# Minibinder design against a CRM domain-containing protein

The site on this CRM domain-containing protein from Verrucomicrobiota mixes hydrophobic side chains with acidic and basic ones. A binder has to cover the nonpolar surface while leaving the nearby charges either solvated or paired.

Target sequence: MTLSGKDRGKIKSVLKTRKVDLKLGKKGLSSNFLDEAKKVISVDKMIKVSLDADKRKRKEQTQAFAQTLGLSHISTVGRTASFCQVDEF

Starting design, an 89-residue minibinder: HNAEEGLTEEEREMRRKTLTLQLDLLESLAERKVREVLEEGGDPEALKRRIRRAFDRTDRNARRHYPSFAPSARRALDRMWRNVERALQ

This is the structural model for those sequences.
């Protein structure tokens, strides 16, 4: 389901003040990292993560993270990427 | 065990904003799906069952993870449900 511009704005506003939930370690998008992310998403339906310092790797990680967990990418500010889970009844 | 035990005031406010956002997004999605059925056709009873299930899941999630905000979430979900019922009569 595609988020409307109004909905994306509301999501961005809440995520702007949210603290980073997880920081990506040397092992990248490991099963442990993904399991911890799932716990956060199961409660809040959104997550903010700090990714690799390298911009190219960060773009790849953003796409892989969103696809693997079925999330919508909302925004990236520096190394920090924000995502939400989109409900589809 | 209280899911909100030990939270700072800041953490509690962030949880309130998070739950409010979840409710707003759910309402927006329900309104769009209702409009689709009314304008393009579909099975209103099937849609009502899907919406009811999603609202019940959100109510349970609120009671489990956001207990101090669960009563207000329940009131919002009840209002949203009445709107769905009226629109799909």
């Amino acid at each position: 389901m595609t988020l409307s511009g109004k909905d994306r704005g509301k999501i961005k506003s809440v995520l702007k003040t949210r603290k980073v939930d997880l920081k990506l370690g040397k092992k990248g998008l490991s099963s442990n990292f993904l399991d911890e992310a799932k716990k956060v998403i199961s409660v809040d339906k959104m997550i903010k993560v700090s990714l690799d310092a390298d911009k190219r790797k960060r773009k790849e990680q953003t796409q892989a993270f969103a696809q693997t967990l079925g999330l919508s990418h909302i925004s990236t500010v520096g190394r920090t990427a924000s995502f939400c889970q989109v409900d589809e009844f | 065990h209280n899911a909100e035990e030990g939270l700072t005031e800041e953490e509690r406010e962030m949880r309130r904003k998070t739950l409010t956002l979840q409710l707003d997004l759910l309402e927006s999605l329900a309104e769009r799906k209702v409009r689709e059925v009314l304008e393009e056709g579909g099975d209103p009873e099937a849609l009502k069952r899907r919406i009811r299930r999603a609202f019940d899941r959100t109510d349970r999630n609120a009671r489990r993870h956001y207990p101090s905000f669960a009563p207000s979430a329940r009131r919002a979900l009840d209002r949203m449900w009445r709107n769905v019922e009226r629109a799909l009569q």

None of these binders has been made or assayed, so all structures and binding effects are predictions. Each design mutates the best one so far, the incumbent, and is compared with it. All mutations are in the binder.

Design 1. T18W, in helix 1, is predicted to destabilize the complex severely. Threonine rests against target Asp44 and Met46. Tryptophan keeps both, reaches target Val14 and Lys45, and hydrogen-bonds to the Asp44 backbone, while binder Arg32 loses its salt bridge to target Asp7. Despite the added contacts, the indole may be too bulky for the helix to seat properly.

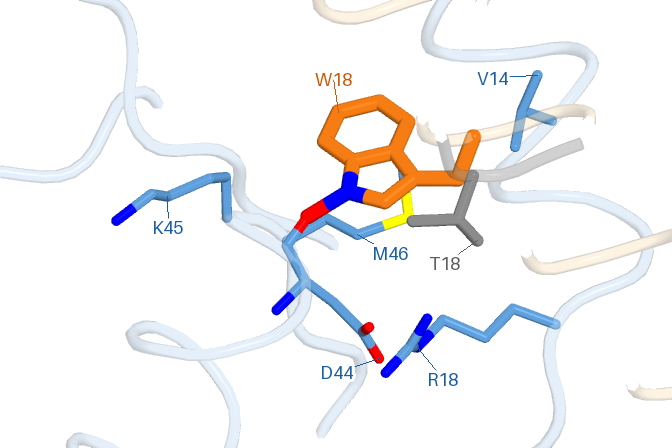
T18W near target Val14, Asp44, Lys45 and Met46, with the old side chain gray, the new one orange and target residues blue. Throughout, dashed lines are the polar contacts of just the one model drawn; some don't hold up in repeat predictions, and the text doesn't count them.

Design 2. R32K leaves the ranking about level. The helix 1 arginine pairs with target Asp7, whereas lysine only grazes target Thr2. Either that salt bridge matters little, or new contacts compensate: binder Leu26 meets target Asp87, and binder Arg50 hydrogen-bonds to the backbone of target Phe89.

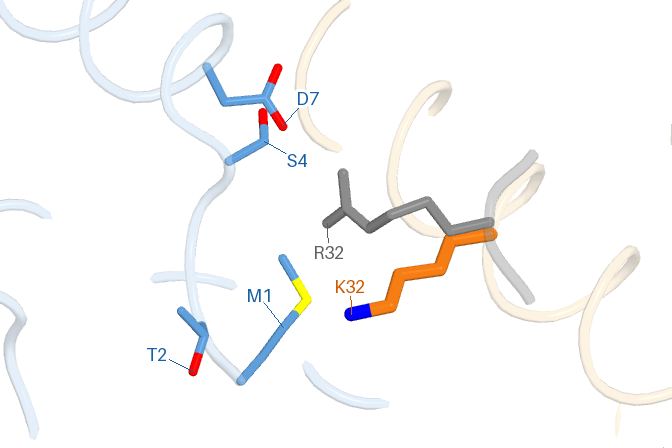
R32K beside target Thr2 and Asp7.

Design 3. L26I and S28N, both in helix 1, together rank alongside the incumbent. Isoleucine lies against target Phe89 as leucine does, and asparagine turns a marginal contact with target Asp7 into a hydrogen bond. That bond may do little more than replace one with water.

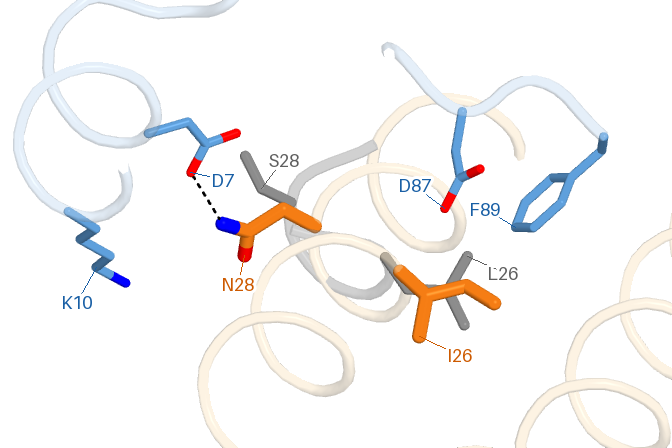
L26I and S28N with target Asp7 and Phe89.

Design 4. With H65I, in helix 2, the design ranks lower. Both side chains lean on target Val43, so the contacts do not explain the drop.

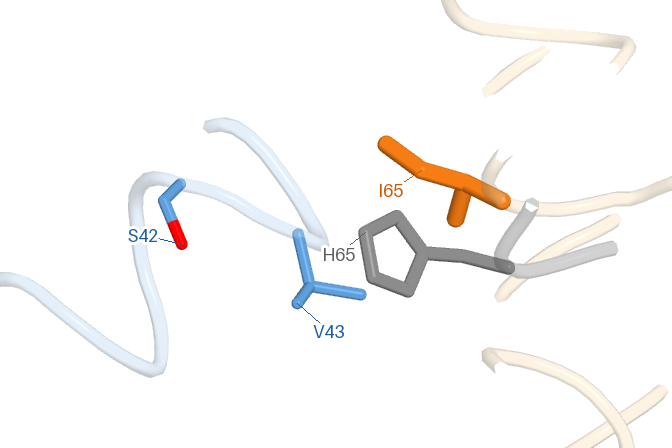
H65I next to target Ser42 and Val43.

Design 5. L25I makes no appreciable difference to predicted stability. Leucine, in helix 1, contacts target Asp7 and Ile11, and isoleucine keeps only Ile11. Binder Arg32 exchanges its Asp7 salt bridge for contact with target Met1 and a backbone hydrogen bond at target Thr2, suggesting that this region allows comparable arrangements.

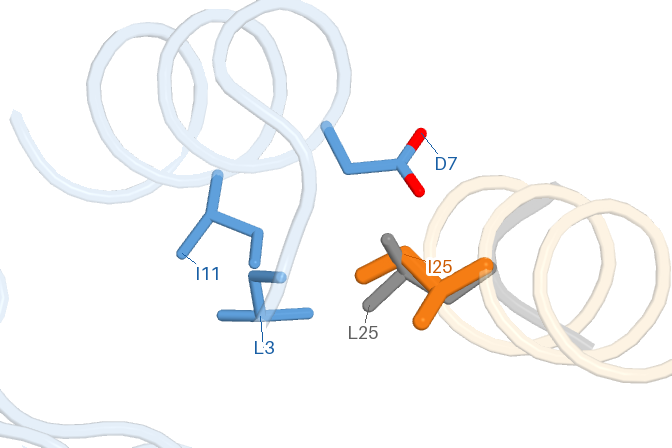
L25I among target Leu3, Asp7 and Ile11.

Design 6. K17R with D24P ranks far lower. Arginine hydrogen-bonds to target Thr17 where lysine only brushes target Val14, and proline gives up aspartate's faint contact with target Lys10. Proline is the likelier cause, since it lacks the amide hydrogen needed within helix 1, but the pair does not separate the effects.

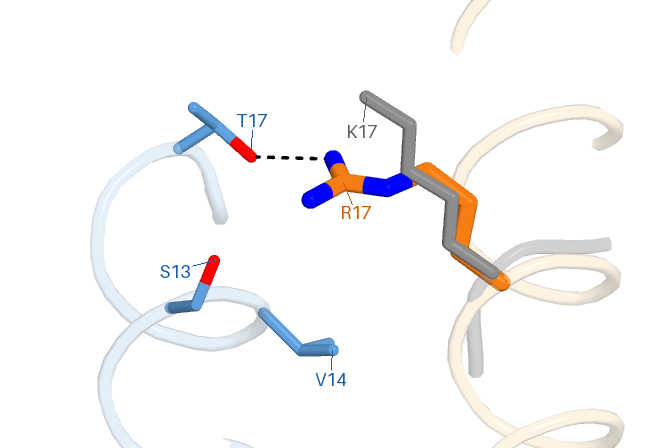
K17R facing target Ser13, Val14 and Thr17.

Design 7. The helix 2 pair I51V and N61D roughly ties with the incumbent. Valine preserves isoleucine's contact with target Phe89. Aspartate cannot donate asparagine's hydrogen bond to the backbone of target Val43 and scarcely reaches target Lys45, a loss that appears tolerable in this combination.

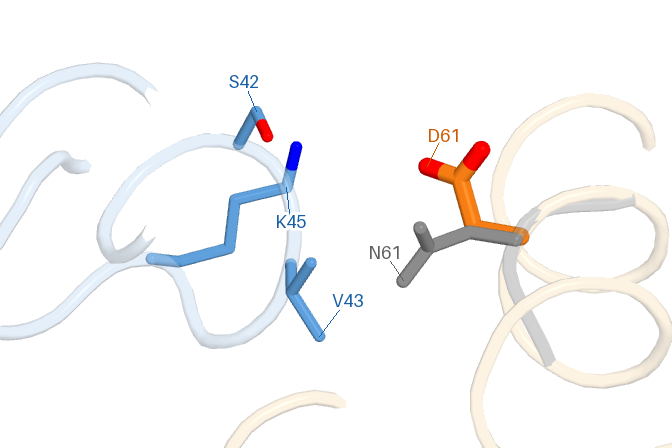
N61D near target Val43 and Lys45.

Design 8. S28G is predicted to be about neutral. Serine's slight contact with target Asp7 disappears, while binder Asp24 gains a salt bridge to target Lys10. Glycine usually weakens a helix, but any cost to helix 1 seems small or offset.

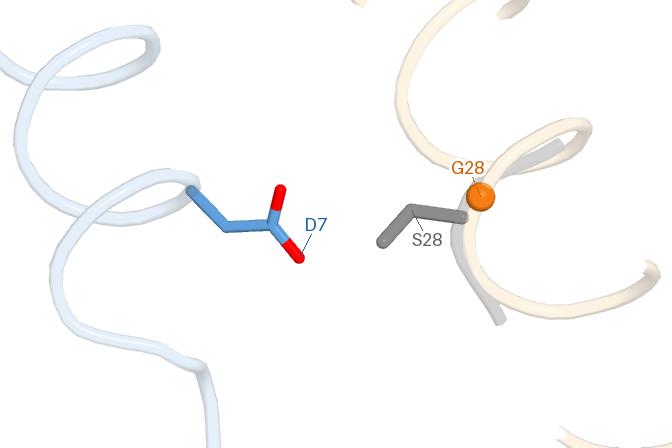
S28G opposite target Asp7.

Design 9. R15K and A30V, in helix 1, hardly move the ranking. Lysine skims target Asp44, where arginine has no lasting contact. Valine meets target Phe89 as alanine does, but binder Leu26 loses that ring, so the packing may simply be redistributed.

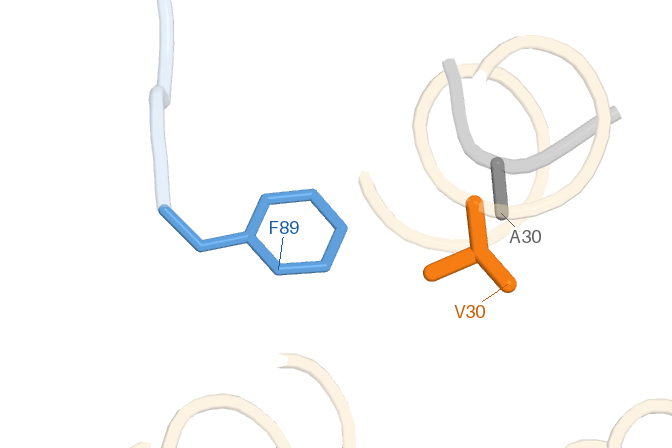
A30V beside target Phe89.

Design 10. L25F is predicted to destabilize the complex strongly. Phenylalanine touches target Asp7 and Ile11 just as leucine does, while binder Leu29 loses target Met1. Since isoleucine is tolerated here, the larger, rigid ring probably fits the space poorly.

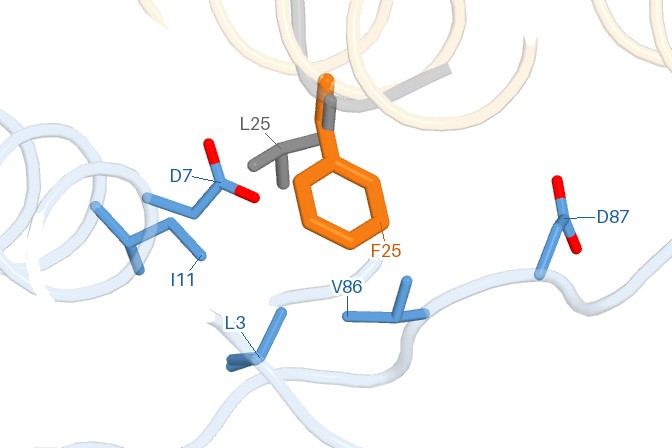
L25F with target Leu3, Asp7, Ile11 and Val86.

Design 11. I51L ranks lower than the incumbent. Either isomer contacts target Phe89, but with leucine, binder Ala30 no longer does. Given that valine is accepted in design 7, a beta-branched side chain may better organize the packing around this ring.

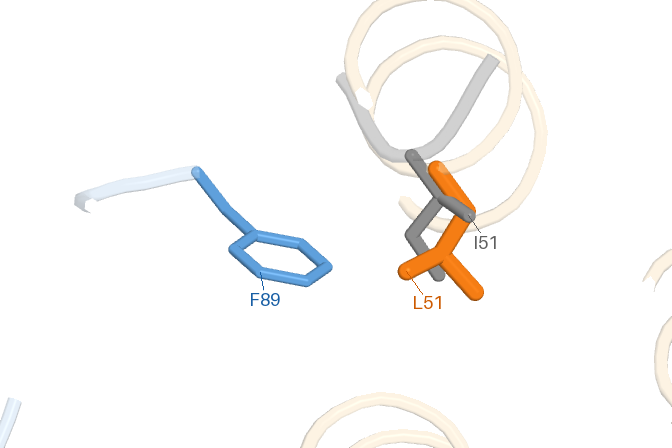
I51L against target Phe89.

Design 12. K17R and L23V together are predicted to stabilize the complex, and both are carried forward. In place of lysine's glancing contact, arginine lies along target Val14 and hydrogen-bonds to target Ser13 and Thr17. Binder position 23, also in helix 1, has no persistent target contact before or after, though binder Leu47 now reaches target Phe89. Arginine's long stem and multiple donors plausibly suit this mixed surface, but an indirect contribution from valine cannot be excluded.

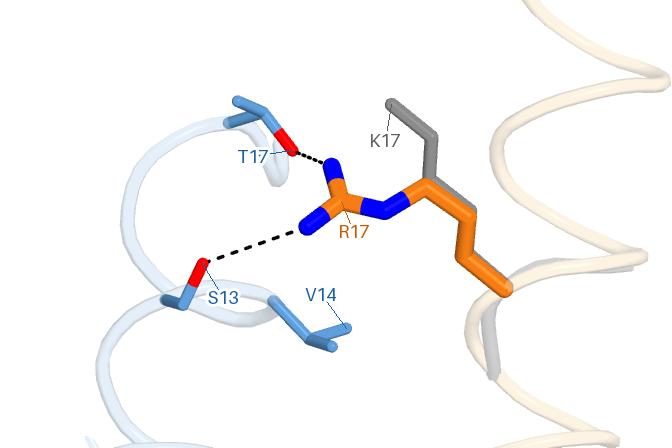
K17R alongside target Ser13, Val14 and Thr17.

Design 13. N61H ranks higher and joins the incumbent. Histidine retains asparagine's packing and backbone hydrogen bond at target Val43 and adds contact with target Lys45. The ring's broader surface may outweigh the losses elsewhere: binder Leu29 and Arg57 disengage from target Asp87, and binder Leu47 from target Phe89.

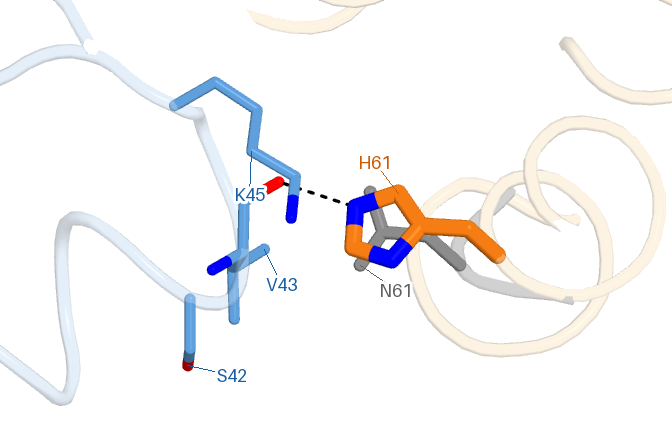
N61H near target Ser42, Val43 and Lys45.

Design 14. L21E, in helix 1, is predicted to stabilize the complex and is kept. Glutamate contacts the same target residues as leucine: Lys10, Ile11, Val14 and Met46. Salt bridges appear from binder Arg15 to target Asp44 and from binder Asp24 to target Lys10, although binder Leu25 loses target Ile11. Glutamate's methylenes presumably preserve the packing, and since it forms no salt bridge itself, the benefit may come through its neighbours.

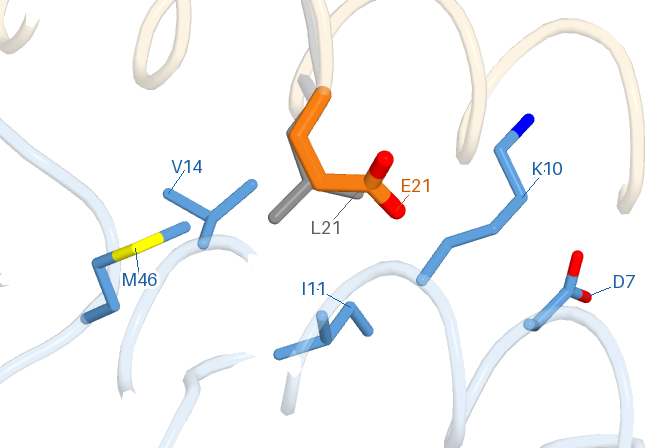
L21E among target Lys10, Ile11, Val14 and Met46.

Design 15. K33V lowers the ranking. The helix 1 lysine both lies against target Phe89 and hydrogen-bonds to its backbone, whereas valine offers only packing. Losing that bond probably contributes, as may the loss of the salt bridge from binder Arg57 to target Asp87, which is present again in the incumbent.

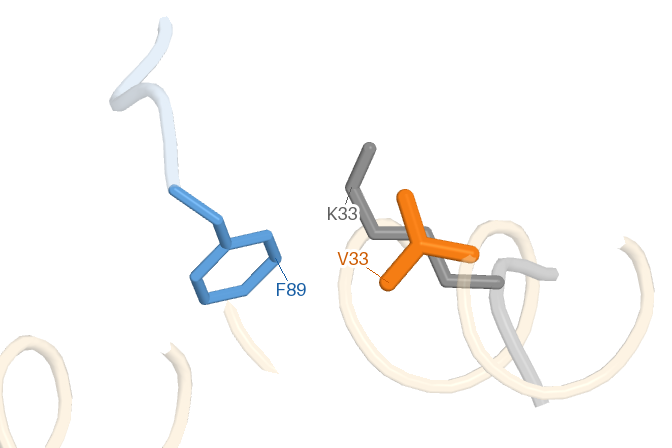
K33V next to target Phe89.

Design 16. Q22Y brings a large predicted destabilization. Tyrosine stays against target Lys45 but replaces glutamine's hydrogen bond to the backbone of target Asp44 with one to target Asp87. Binder Met14, Arg17 and Glu21 also lose contacts, with target Thr17, Ser13 and Met46 respectively, suggesting that the ring disturbs how helix 1 sits.

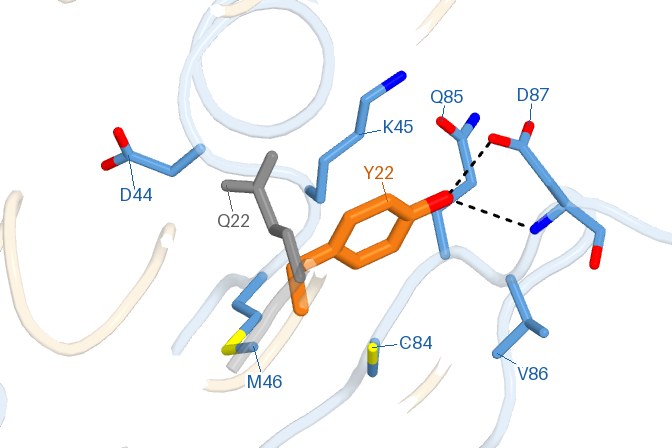
Q22Y with target Asp44, Lys45, Met46 and Asp87.

Design 17. M14Q combined with the reversion E21L ranks about the same, so the incumbent stands. Glutamine keeps methionine's contacts with target Thr17 and Arg18, adding hydrogen bonds to Thr17 and the backbone of target Val14. Leucine misses target Met46, binder Asp24 loses target Lys10, and binder Leu25 shifts from target Leu3 to Ile11. A gain at position 14 might offset a loss at 21, but M14Q is not assessed alone.

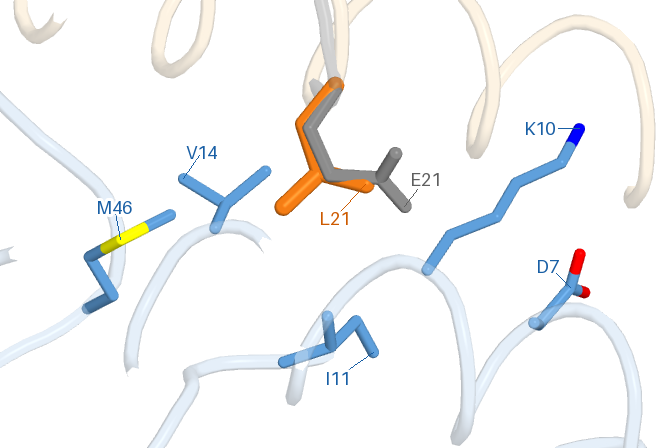
E21L among target Lys10, Ile11, Val14 and Met46.

The best design overall is design 14, which carries K17R, L21E, L23V and N61H. It ranks far higher than the start, and its interface is predicted with confidence.

Final sequence: HNAEEGLTEEEREMRRRTLTEQVDLLESLAERKVREVLEEGGDPEALKRRIRRAFDRTDRHARRHYPSFAPSARRALDRMWRNVERALQ

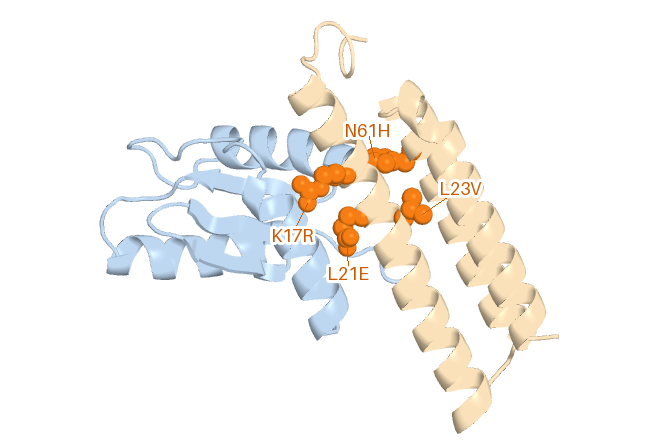
The whole final complex, with the target pale blue, the binder pale orange and side chains that differ from the start as orange spheres.

The predictions favor a binder whose first helix combines packing with polar bonds. That means arginine at 17 (introduced with Val23) across target Ser13, Val14 and Thr17, and glutamate at 21 against target Lys10, Ile11, Val14 and Met46, flanked by salt bridges from binder Arg15 and Asp24. The backbone of target Val43 and Asp44 takes hydrogen bonds from binder Gln22, His61 and Tyr66. Target Phe89 is surrounded by both helices, with lysine preferred at binder position 33 and a beta-branched residue at 51.

Binder positions 28 and 32 tolerate the substitutions tried. The predictions argue against large aromatics at 18, 22 and 25, where threonine, glutamine and leucine or isoleucine fare better. They also disfavor valine at 33, leucine at 51, isoleucine in place of His65 and, probably, proline within helix 1.